# Designing a minibinder against PrtN

The target is the pyocin activator protein PrtN.

Target sequence: MNTMFLLMAQYGATAIVPLDRLCQDYFSHLTPEKFQRKVLSGEIDLPIVRMEGSQKTARGVHVRDLAAYLDARHRKAVVEQDKLMGRIKTS

Starting binder: SKIVKRIRKLAEKKLDKLIEKAKKAGLYKHIKIEDGDYIYHIRYYIAPGSGEEIIQVYVESKKDDLGVLMEYNVKTKKLLDLQAFDISEDD

This is the structural model for those sequences.
């Protein structure tokens, strides 16, 4: 199953997901403010962008970047599980 | 607040140098710069809808328990966003 395809089904024709909705769906333990700070400091590797230079434009995350983030977290989890099960060598 | 204005002025004095460093690193690349009591987190990106070049400048001051986010249009130097965060409880 392609993560990008699932996210398109979830968010429809929306390319940029607003921070409040993103946190509700994927970072429910964080307020949008706390999520934003973690991204700004580099703790969460998920770019936040504004659509344009207007002061009124909302900040958000591109669904393609969210897909990449979720896939990276999945790959990391699989590697850790393989190490625990002795399927690959630990470095 | 006077602390927010001070931090903004410090960032704006350095803005040309910060833009140069962020552009050299590439799109969305996180650069962390420590300068005395301040930690600068900077990123350069292009707004997807307008094509505007944007520099994100996030400055943390532990001494003031404050984080200040500033975003600027790279070509005009116009301030696009200014947010302040209380960081006294960061762990």

All structures and outcomes here are computed predictions rather than measurements, and real binding may differ.

## The target's Arg50 loop and the neighbouring helix

Problem: In the starting binder, loop residue Pro48 rests on target Val49 and Met51, while Glu71 in strand 4 forms salt bridges with target Arg50 and Arg59. What follows from p.Pro48Glu with p.Glu71Phe?

Solution: The candidate ranks lower, so the start remains the running best. Glu48 touches only target Met51, and Phe71 lies against target Arg50, Gly53, Ser54 and Gln55. The binder's Asp81 also loses its salt bridges, and its Glu52 sits near the target's own Glu52. Poorer charge pairing is a likely cause.

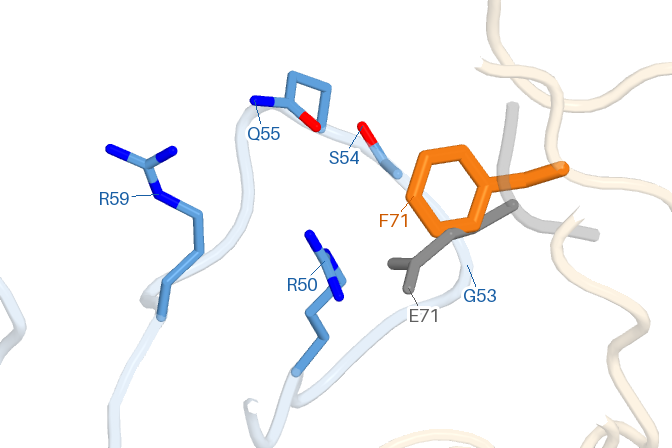
The edit p.Glu71Phe near target Arg50, Gln55 and Arg59, with the old side chain gray, the new one orange and target residues blue. Only one of the repeated predictions is pictured each time, with dashes for its possible hydrogen bonds; some don't hold up in repeat predictions, and the text doesn't count them.

Problem: Binder Arg43 hydrogen-bonds to the backbone of target Val39 and Leu40, Pro48 touches target Val49 and Met51, and Asp90 pairs with target Arg37. How do p.Arg43Leu, p.Pro48Val and p.Asp90Trp fare?

Solution: They are predicted to diminish binding. Val48 keeps the packing and adds a backbone hydrogen bond to target Arg50, and Trp90 leans on target Arg37 and Lys38, but Leu43 makes no lasting contact. The additions probably fail to repay the lost polar interactions.

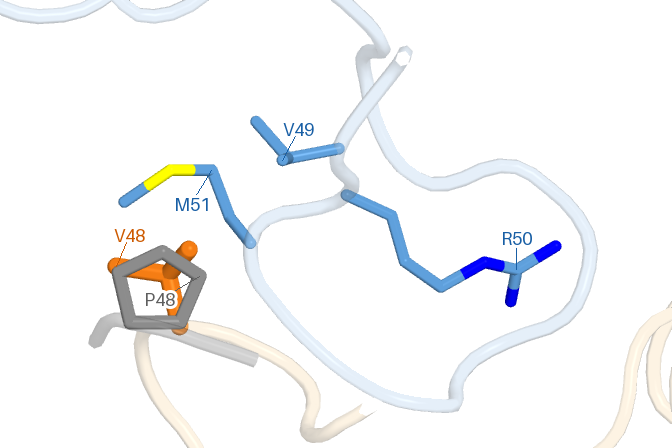
The edit p.Pro48Val beside target Val49, Arg50 and Met51.

## The binder's sheet opposite target Leu40

Problem: In binder strand 3, Tyr58 covers target Leu40 and Glu60 grazes target Ser41, while loop residue Ile87 touches target Arg37. What happens with p.Tyr58Lys, p.Glu60His and p.Ile87Lys?

Solution: The modelled interface deteriorates sharply, and the binder cannot be placed reliably. Replacing an aromatic ring with a charge beside a leucine may be costly, but there are no contacts to confirm this.

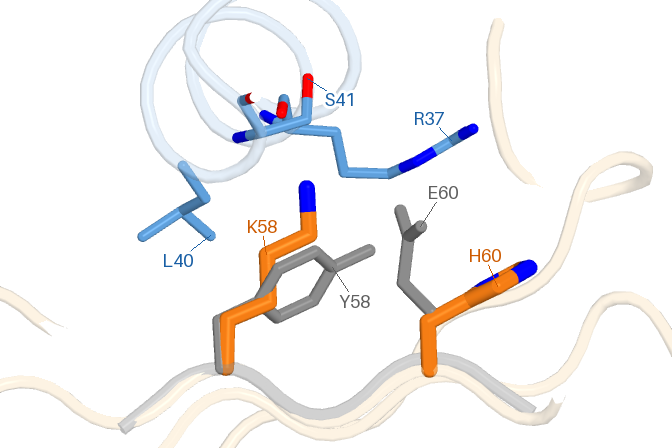
The edits p.Tyr58Lys and p.Glu60His, overlaid on the earlier pose near target Arg37, Leu40 and Ser41.

Problem: Binder Ser50 shares a backbone hydrogen bond with target Met51 and touches target Glu52. What if p.Ser50Arg joins p.Tyr58Glu and p.Ile87Trp, which replace partners of target Leu40 and Arg37 respectively?

Solution: This candidate ranks far lower, again without a dependable binding arrangement. Either charge at position 58 now accompanies a large loss, suggesting that the ring matters, although the other edits could contribute.

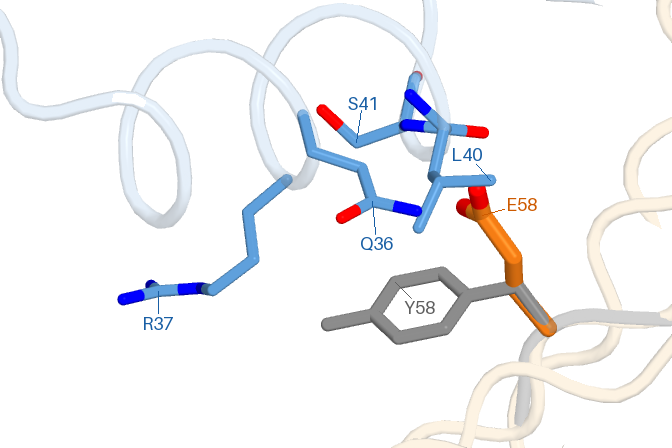
The edit p.Tyr58Glu, overlaid on the earlier pose near target Gln36, Arg37 and Leu40.

## The target's arginines and helix face

Problem: Binder Arg8 in helix 1 has no stable target contact, Gly49 bonds backbone to backbone with target Met51, and Glu71 pairs with target Arg50 and Arg59. What do p.Arg8Leu, p.Gly49Glu and p.Glu71Phe do?

Solution: The modelled interaction gets weaker. Glu49 touches target Met51 without the backbone bond and approaches the like charge of target Glu52. Phe71 meets target Arg50 and Gly53, binder Asp81 again loses its salt bridges, and Arg43 loses its bond to target Leu40. Depriving the target's arginines of acidic partners plausibly contributes.

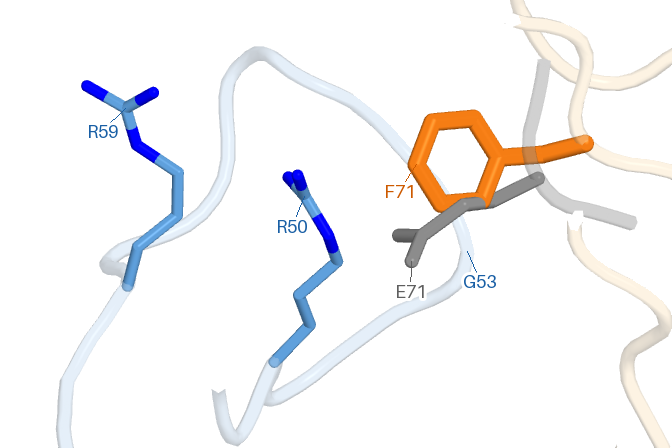
The edit p.Glu71Phe among target Arg50, Gly53 and Arg59.

Problem: In binder strand 5, Asp81 pairs with target Arg50 and Arg59, and Phe85 lies on target Glu33 and Arg37. Ala25 in helix 1 has no regular target partner. What about p.Ala25Gly, p.Asp81Glu and p.Phe85Trp?

Solution: They are predicted to boost binding greatly, and all three enter the running best. Trp85 spreads across target Glu33, Gln36, Arg37 and Leu40. Glu81 keeps the salt bridge to target Arg50 and rests against target Arg59, while binder His30 reaches target Gly42. Broader coverage of the helix by the indole ring is an attractive explanation, though no edit is isolated.

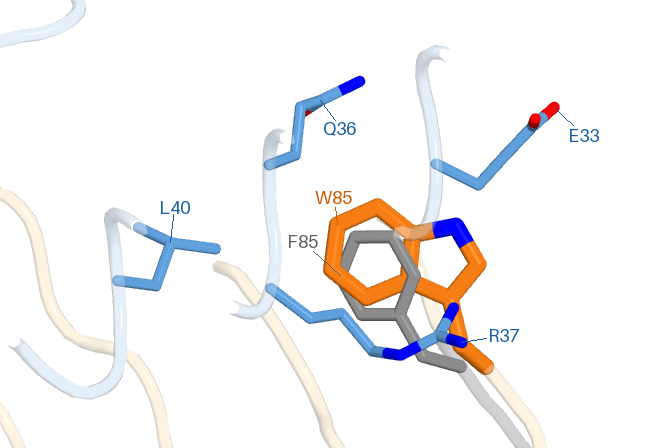
The edit p.Phe85Trp against target Glu33, Gln36, Arg37 and Leu40.

## Across the binder's strands

Problem: In binder strand 2, Arg43 bonds to the backbone of target Val39 and Leu40. Tyr45 lies against target Val49 and Arg50, bonding to the latter's backbone. What is the effect of p.Arg43Phe with p.Tyr45Phe?

Solution: The pair is predicted to be strongly deleterious. Neither phenylalanine holds a contact with the target. Phenylalanine's side chain has no hydrogen-bond donor, so the result suggests that polar groups anchor this strand to the target's backbone.

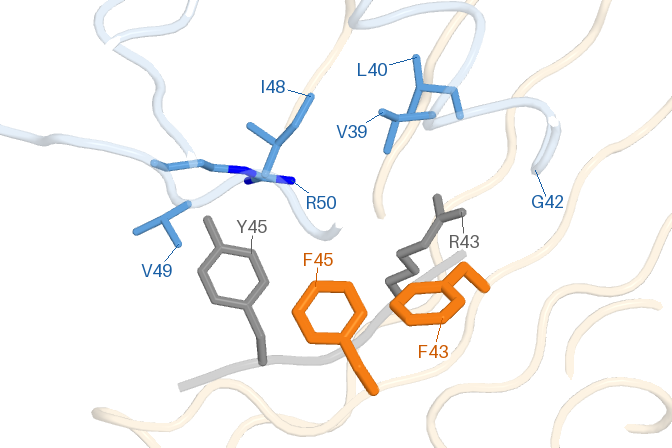
The edits p.Arg43Phe and p.Tyr45Phe near target Val39, Leu40, Val49 and Arg50.

Problem: Binder Gly49 bonds to target Met51, Glu71 pairs with target Arg50 and Arg59, and Trp85 spans the target helix. Where do p.Gly49Glu, p.Glu71Trp and p.Trp85Phe leave the design?

Solution: It ranks far lower than the running best. Glu49 preserves the backbone bond, but Trp71 merely leans on target Arg50, and Phe85 reaches only target Glu33 and Arg37. Lost charge pairing and reduced helix coverage probably add up.

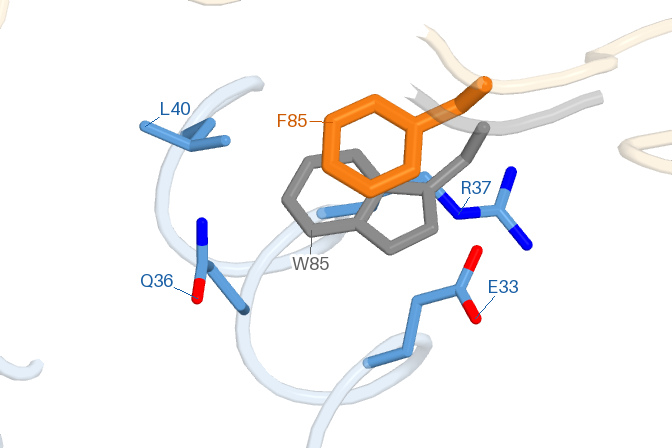
The edit p.Trp85Phe beside target Glu33, Gln36, Arg37 and Leu40.

Problem: Gln56 and Tyr58, side by side on binder strand 3, press against target Leu40. How does the design respond to p.Gln56Arg and p.Tyr58Ile?

Solution: The modelled interaction gets much weaker, and no trustworthy placement emerges. Hydrophobicity alone may be insufficient at position 58, or Arg56 may be unwelcome near the target's arginines. This candidate cannot separate the possibilities.

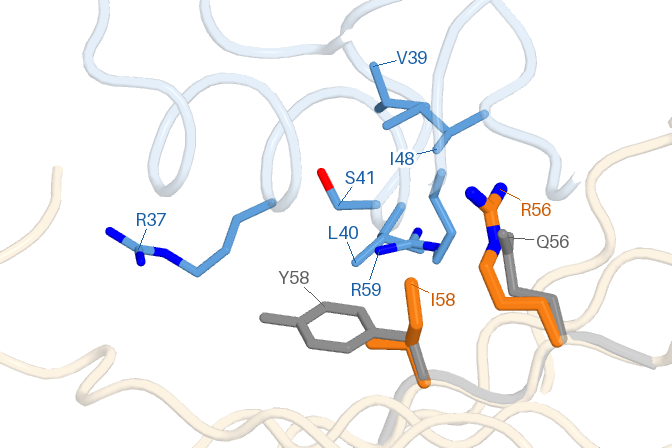
The edits p.Gln56Arg and p.Tyr58Ile, overlaid on the earlier pose near target Arg37, Leu40 and Arg59.

Problem: Binder Gln56 touches target Leu40, Glu81 pairs with target Arg50, and Trp85 covers the target helix. What comes of p.Gln56Ser with the reversions p.Glu81Asp and p.Trp85Phe?

Solution: The combination is predicted to diminish binding. Ser56 only skims target Leu40, Phe85 misses target Gln36, and binder His30 leaves target Gly42. Asp81 bridges to target Arg50 and Arg59, and binder Tyr58 and Glu60 gain polar contacts with target Arg37, but these apparently do not offset the reduced packing.

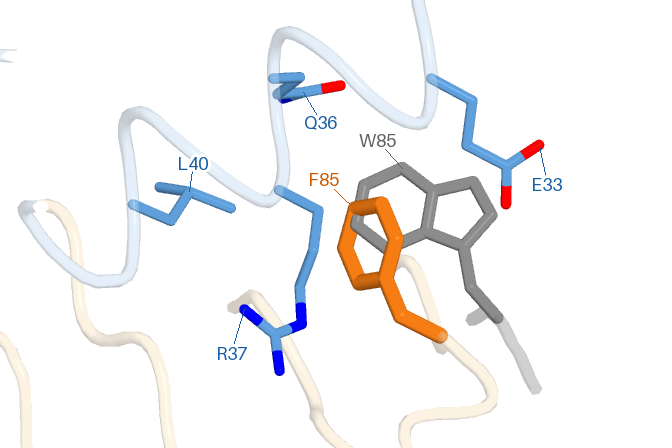
The edit p.Trp85Phe with target Glu33, Gln36, Arg37 and Leu40 around it.

Problem: Binder Glu71 engages target Arg50 and Arg59, and Trp85 lies over target Glu33, Gln36, Arg37 and Leu40. What results from p.Glu71Asp and p.Trp85Thr?

Solution: The modelled interface deteriorates. Asp71 retains the salt bridges, Glu81 adds one to target Arg59, and binder Gln83 bonds to target Gln36. Thr85, however, just brushes target Glu33 and Arg37, making the missing ring the likelier cause.

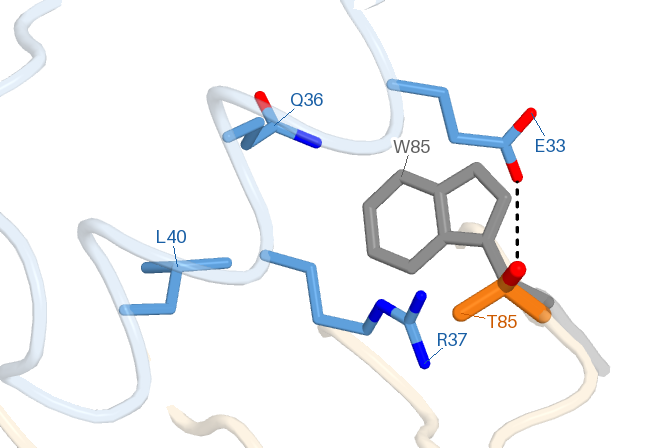
The edit p.Trp85Thr facing target Glu33, Gln36, Arg37 and Leu40.

Problem: Binder Glu71 pairs with target Arg50 and Arg59, while loop residue Lys78 grazes target Gln55. How do p.Glu71Gln and p.Lys78His compare with the running best?

Solution: The candidate ranks lower. Gln71 scarcely reaches target Arg50, and His78 has no consistent partner. Binder Trp85 trades packing against target Glu33 and Gln36 for a hydrogen bond to that glutamate. Since glutamine is about the size of glutamate, the result points to charge at position 71, with the second edit leaving some doubt.

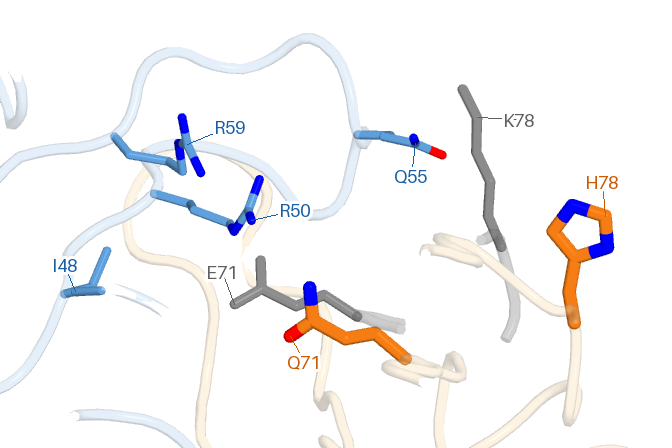
The edits p.Glu71Gln and p.Lys78His near target Arg50, Gln55 and Arg59.

Problem: Binder Tyr58 sits on target Leu40, and Gln83 in strand 5 lightly touches target Gln36 and Arg59. What should we expect of p.Tyr58Leu and p.Gln83Asp?

Solution: They are predicted to be highly deleterious, leaving the binder's position uncertain. Every candidate so far that replaces Tyr58 behaves this way. Each carries other edits, but the pattern suggests that even leucine cannot stand in for the broad, flat tyrosine.

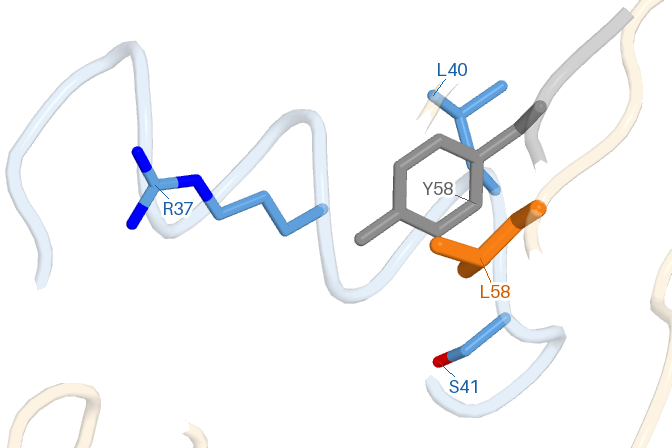
The edit p.Tyr58Leu, overlaid on the earlier pose near target Arg37, Leu40 and Ser41.

Problem: Binder Tyr45 engages target Val49 and Arg50, Lys78 skims target Gln55, and Trp85 covers the target helix. What do p.Tyr45Ile, p.Lys78His and p.Trp85Asn bring?

Solution: The modelled interaction gets far weaker. Ile45 and His78 make no persistent contact, and Asn85 touches only target Arg37. Removing these aromatic side chains probably loosens the hold on the target's loop and helix at once.

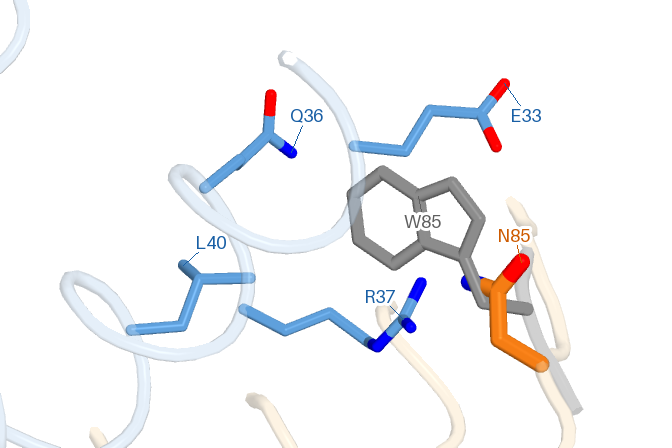
The edit p.Trp85Asn opposite target Glu33, Gln36, Arg37 and Leu40.

## The binder's loops and adjoining sheet

Problem: Leu80 in binder strand 5 nestles against target Arg50 and Gly53, and its backbone bonds to that arginine. Asp90, in the terminal loop, pairs with target Arg37. What happens with p.Leu80Arg and p.Asp90Glu?

Solution: The edits are predicted to diminish binding substantially. Glu90 keeps the salt bridge to target Arg37 and binder Glu60 gains one, but Arg80 only grazes target Gln55. Position 80 is the likelier culprit, since a positive charge replaces a nonpolar neighbour of target Arg50.

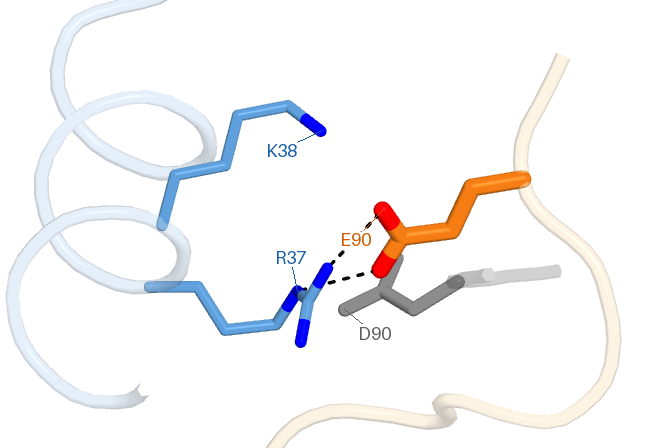
The edit p.Asp90Glu beside target Arg37 and Lys38.

Problem: Binder Arg43 bonds to the backbone of target Val39 and Leu40, Ser50 touches target Glu52, and Glu71 pairs with target Arg50 and Arg59. How do p.Arg43Pro, p.Ser50Asp and p.Glu71Asp fare?

Solution: The candidate ranks lower, and the binder shifts on the target. Pro43 touches target Leu40 without hydrogen bonds, Asp50 disengages, and Asp71 contacts target Arg50 and Gln55. Binder His41 and Gln56 leave target Leu40, and Trp85 leaves target Glu33. Proline, which donates no hydrogen bond and suits strands poorly, may underlie the shift.

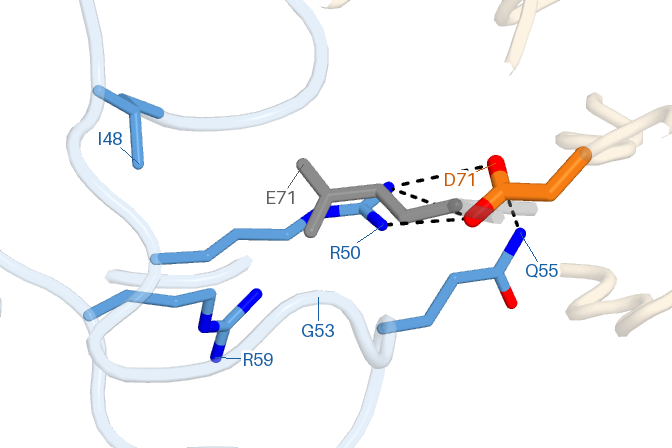
The edit p.Glu71Asp among target Arg50, Gln55 and Arg59.

## Around target Leu40 and Ser41

Problem: In binder strand 3, Gln56 rests on target Leu40 and Glu60 brushes target Ser41. What follows from p.Gln56Asn and p.Glu60Gln?

Solution: The pair is predicted to be beneficial, and both edits join the running best. Asn56 lightly touches target Leu40 and Arg59, Gln60 still brushes target Ser41, and binder His30 leaves target Gly42. These contacts do not explain the gain.

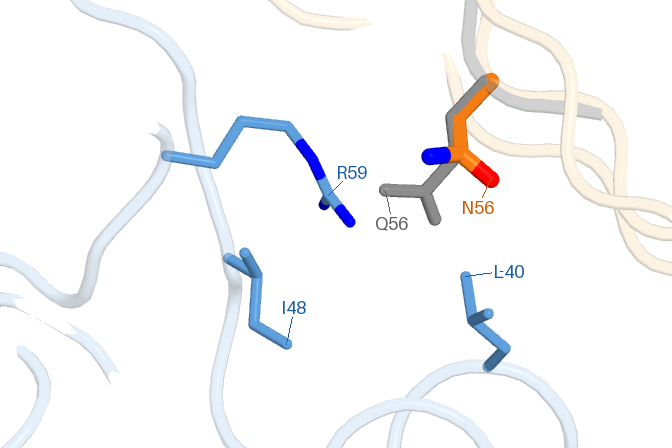
The edit p.Gln56Asn near target Leu40, Ile48 and Arg59.

Problem: Along binder strand 2, His41 touches target Leu40 and Ser41, Arg43 bonds to target Val39 and Leu40, and Tyr45 engages target Val49 and Arg50. What is the effect of p.His41Phe, p.Arg43Tyr and p.Tyr45Trp?

Solution: The modelled interface deteriorates greatly. Phe41 keeps its predecessor's contacts, but Tyr43 hardly reaches target Leu40 and Trp45 only rests on target Arg50. Despite some new packing elsewhere, binder Tyr28 and Pro48 leave target Val49, and Ser50 loses a backbone bond to target Met51. The loss of strand 2's hydrogen bonds again seems important.

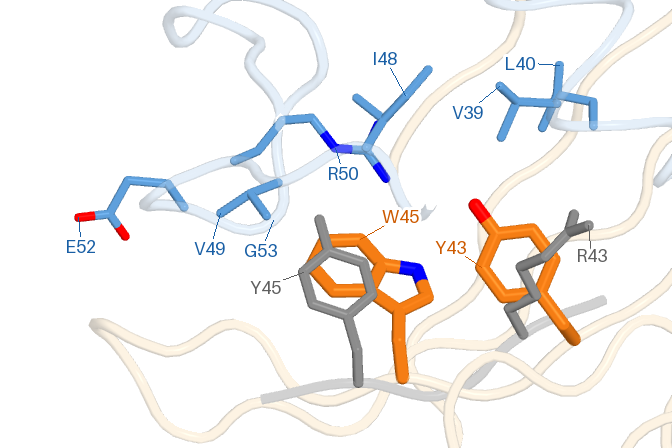
The edits p.Tyr45Trp and p.Arg43Tyr near target Val39, Leu40, Val49 and Arg50.

## The whole interface

The best design overall ranks far higher than the start and carries p.Ala25Gly, p.Gln56Asn, p.Glu60Gln, p.Asp81Glu and p.Phe85Trp.

Final binder: SKIVKRIRKLAEKKLDKLIEKAKKGGLYKHIKIEDGDYIYHIRYYIAPGSGEEIINVYVQSKKDDLGVLMEYNVKTKKLLELQAWDISEDD

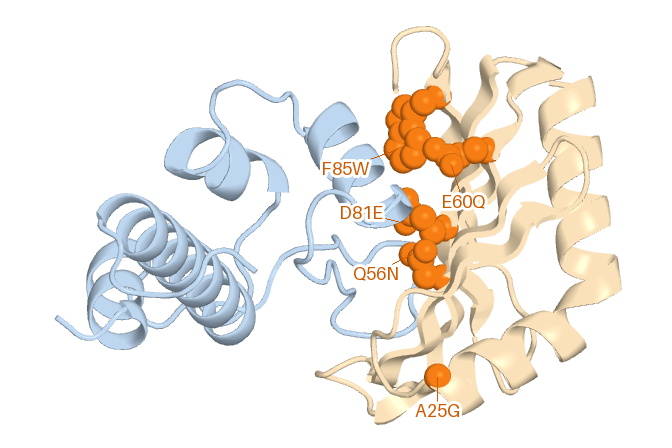
The final complex, with the target pale blue, the binder pale orange and side chains that differ from the start as orange spheres.

The predictions favor a binder whose sheet holds both the target helix around Leu40 and the target loop around Arg50. Against the helix, they favor large aromatic side chains: tryptophan at binder position 85 and tyrosine at 58, supported by His41 and Leu69. On strand 2, they favor Arg43 and Tyr45, which donate hydrogen bonds to the target's backbone. Around target Arg50, the preferred binder residues are acids at 71 and 81 and leucine at 80, while the binder's Pro48 to Ser50 loop meets target Met51 through packing and backbone bonds. An acid at 90 pairs with target Arg37. Asn56 and Gln60 are favored together, for unclear reasons.

The predictions argue against replacing Tyr58, shrinking Trp85, removing the charge at 71, putting a positive charge at 80, or trading strand 2's hydrogen bonds for hydrophobic bulk. Because every candidate combines edits, these preferences are firmest where several candidates agree.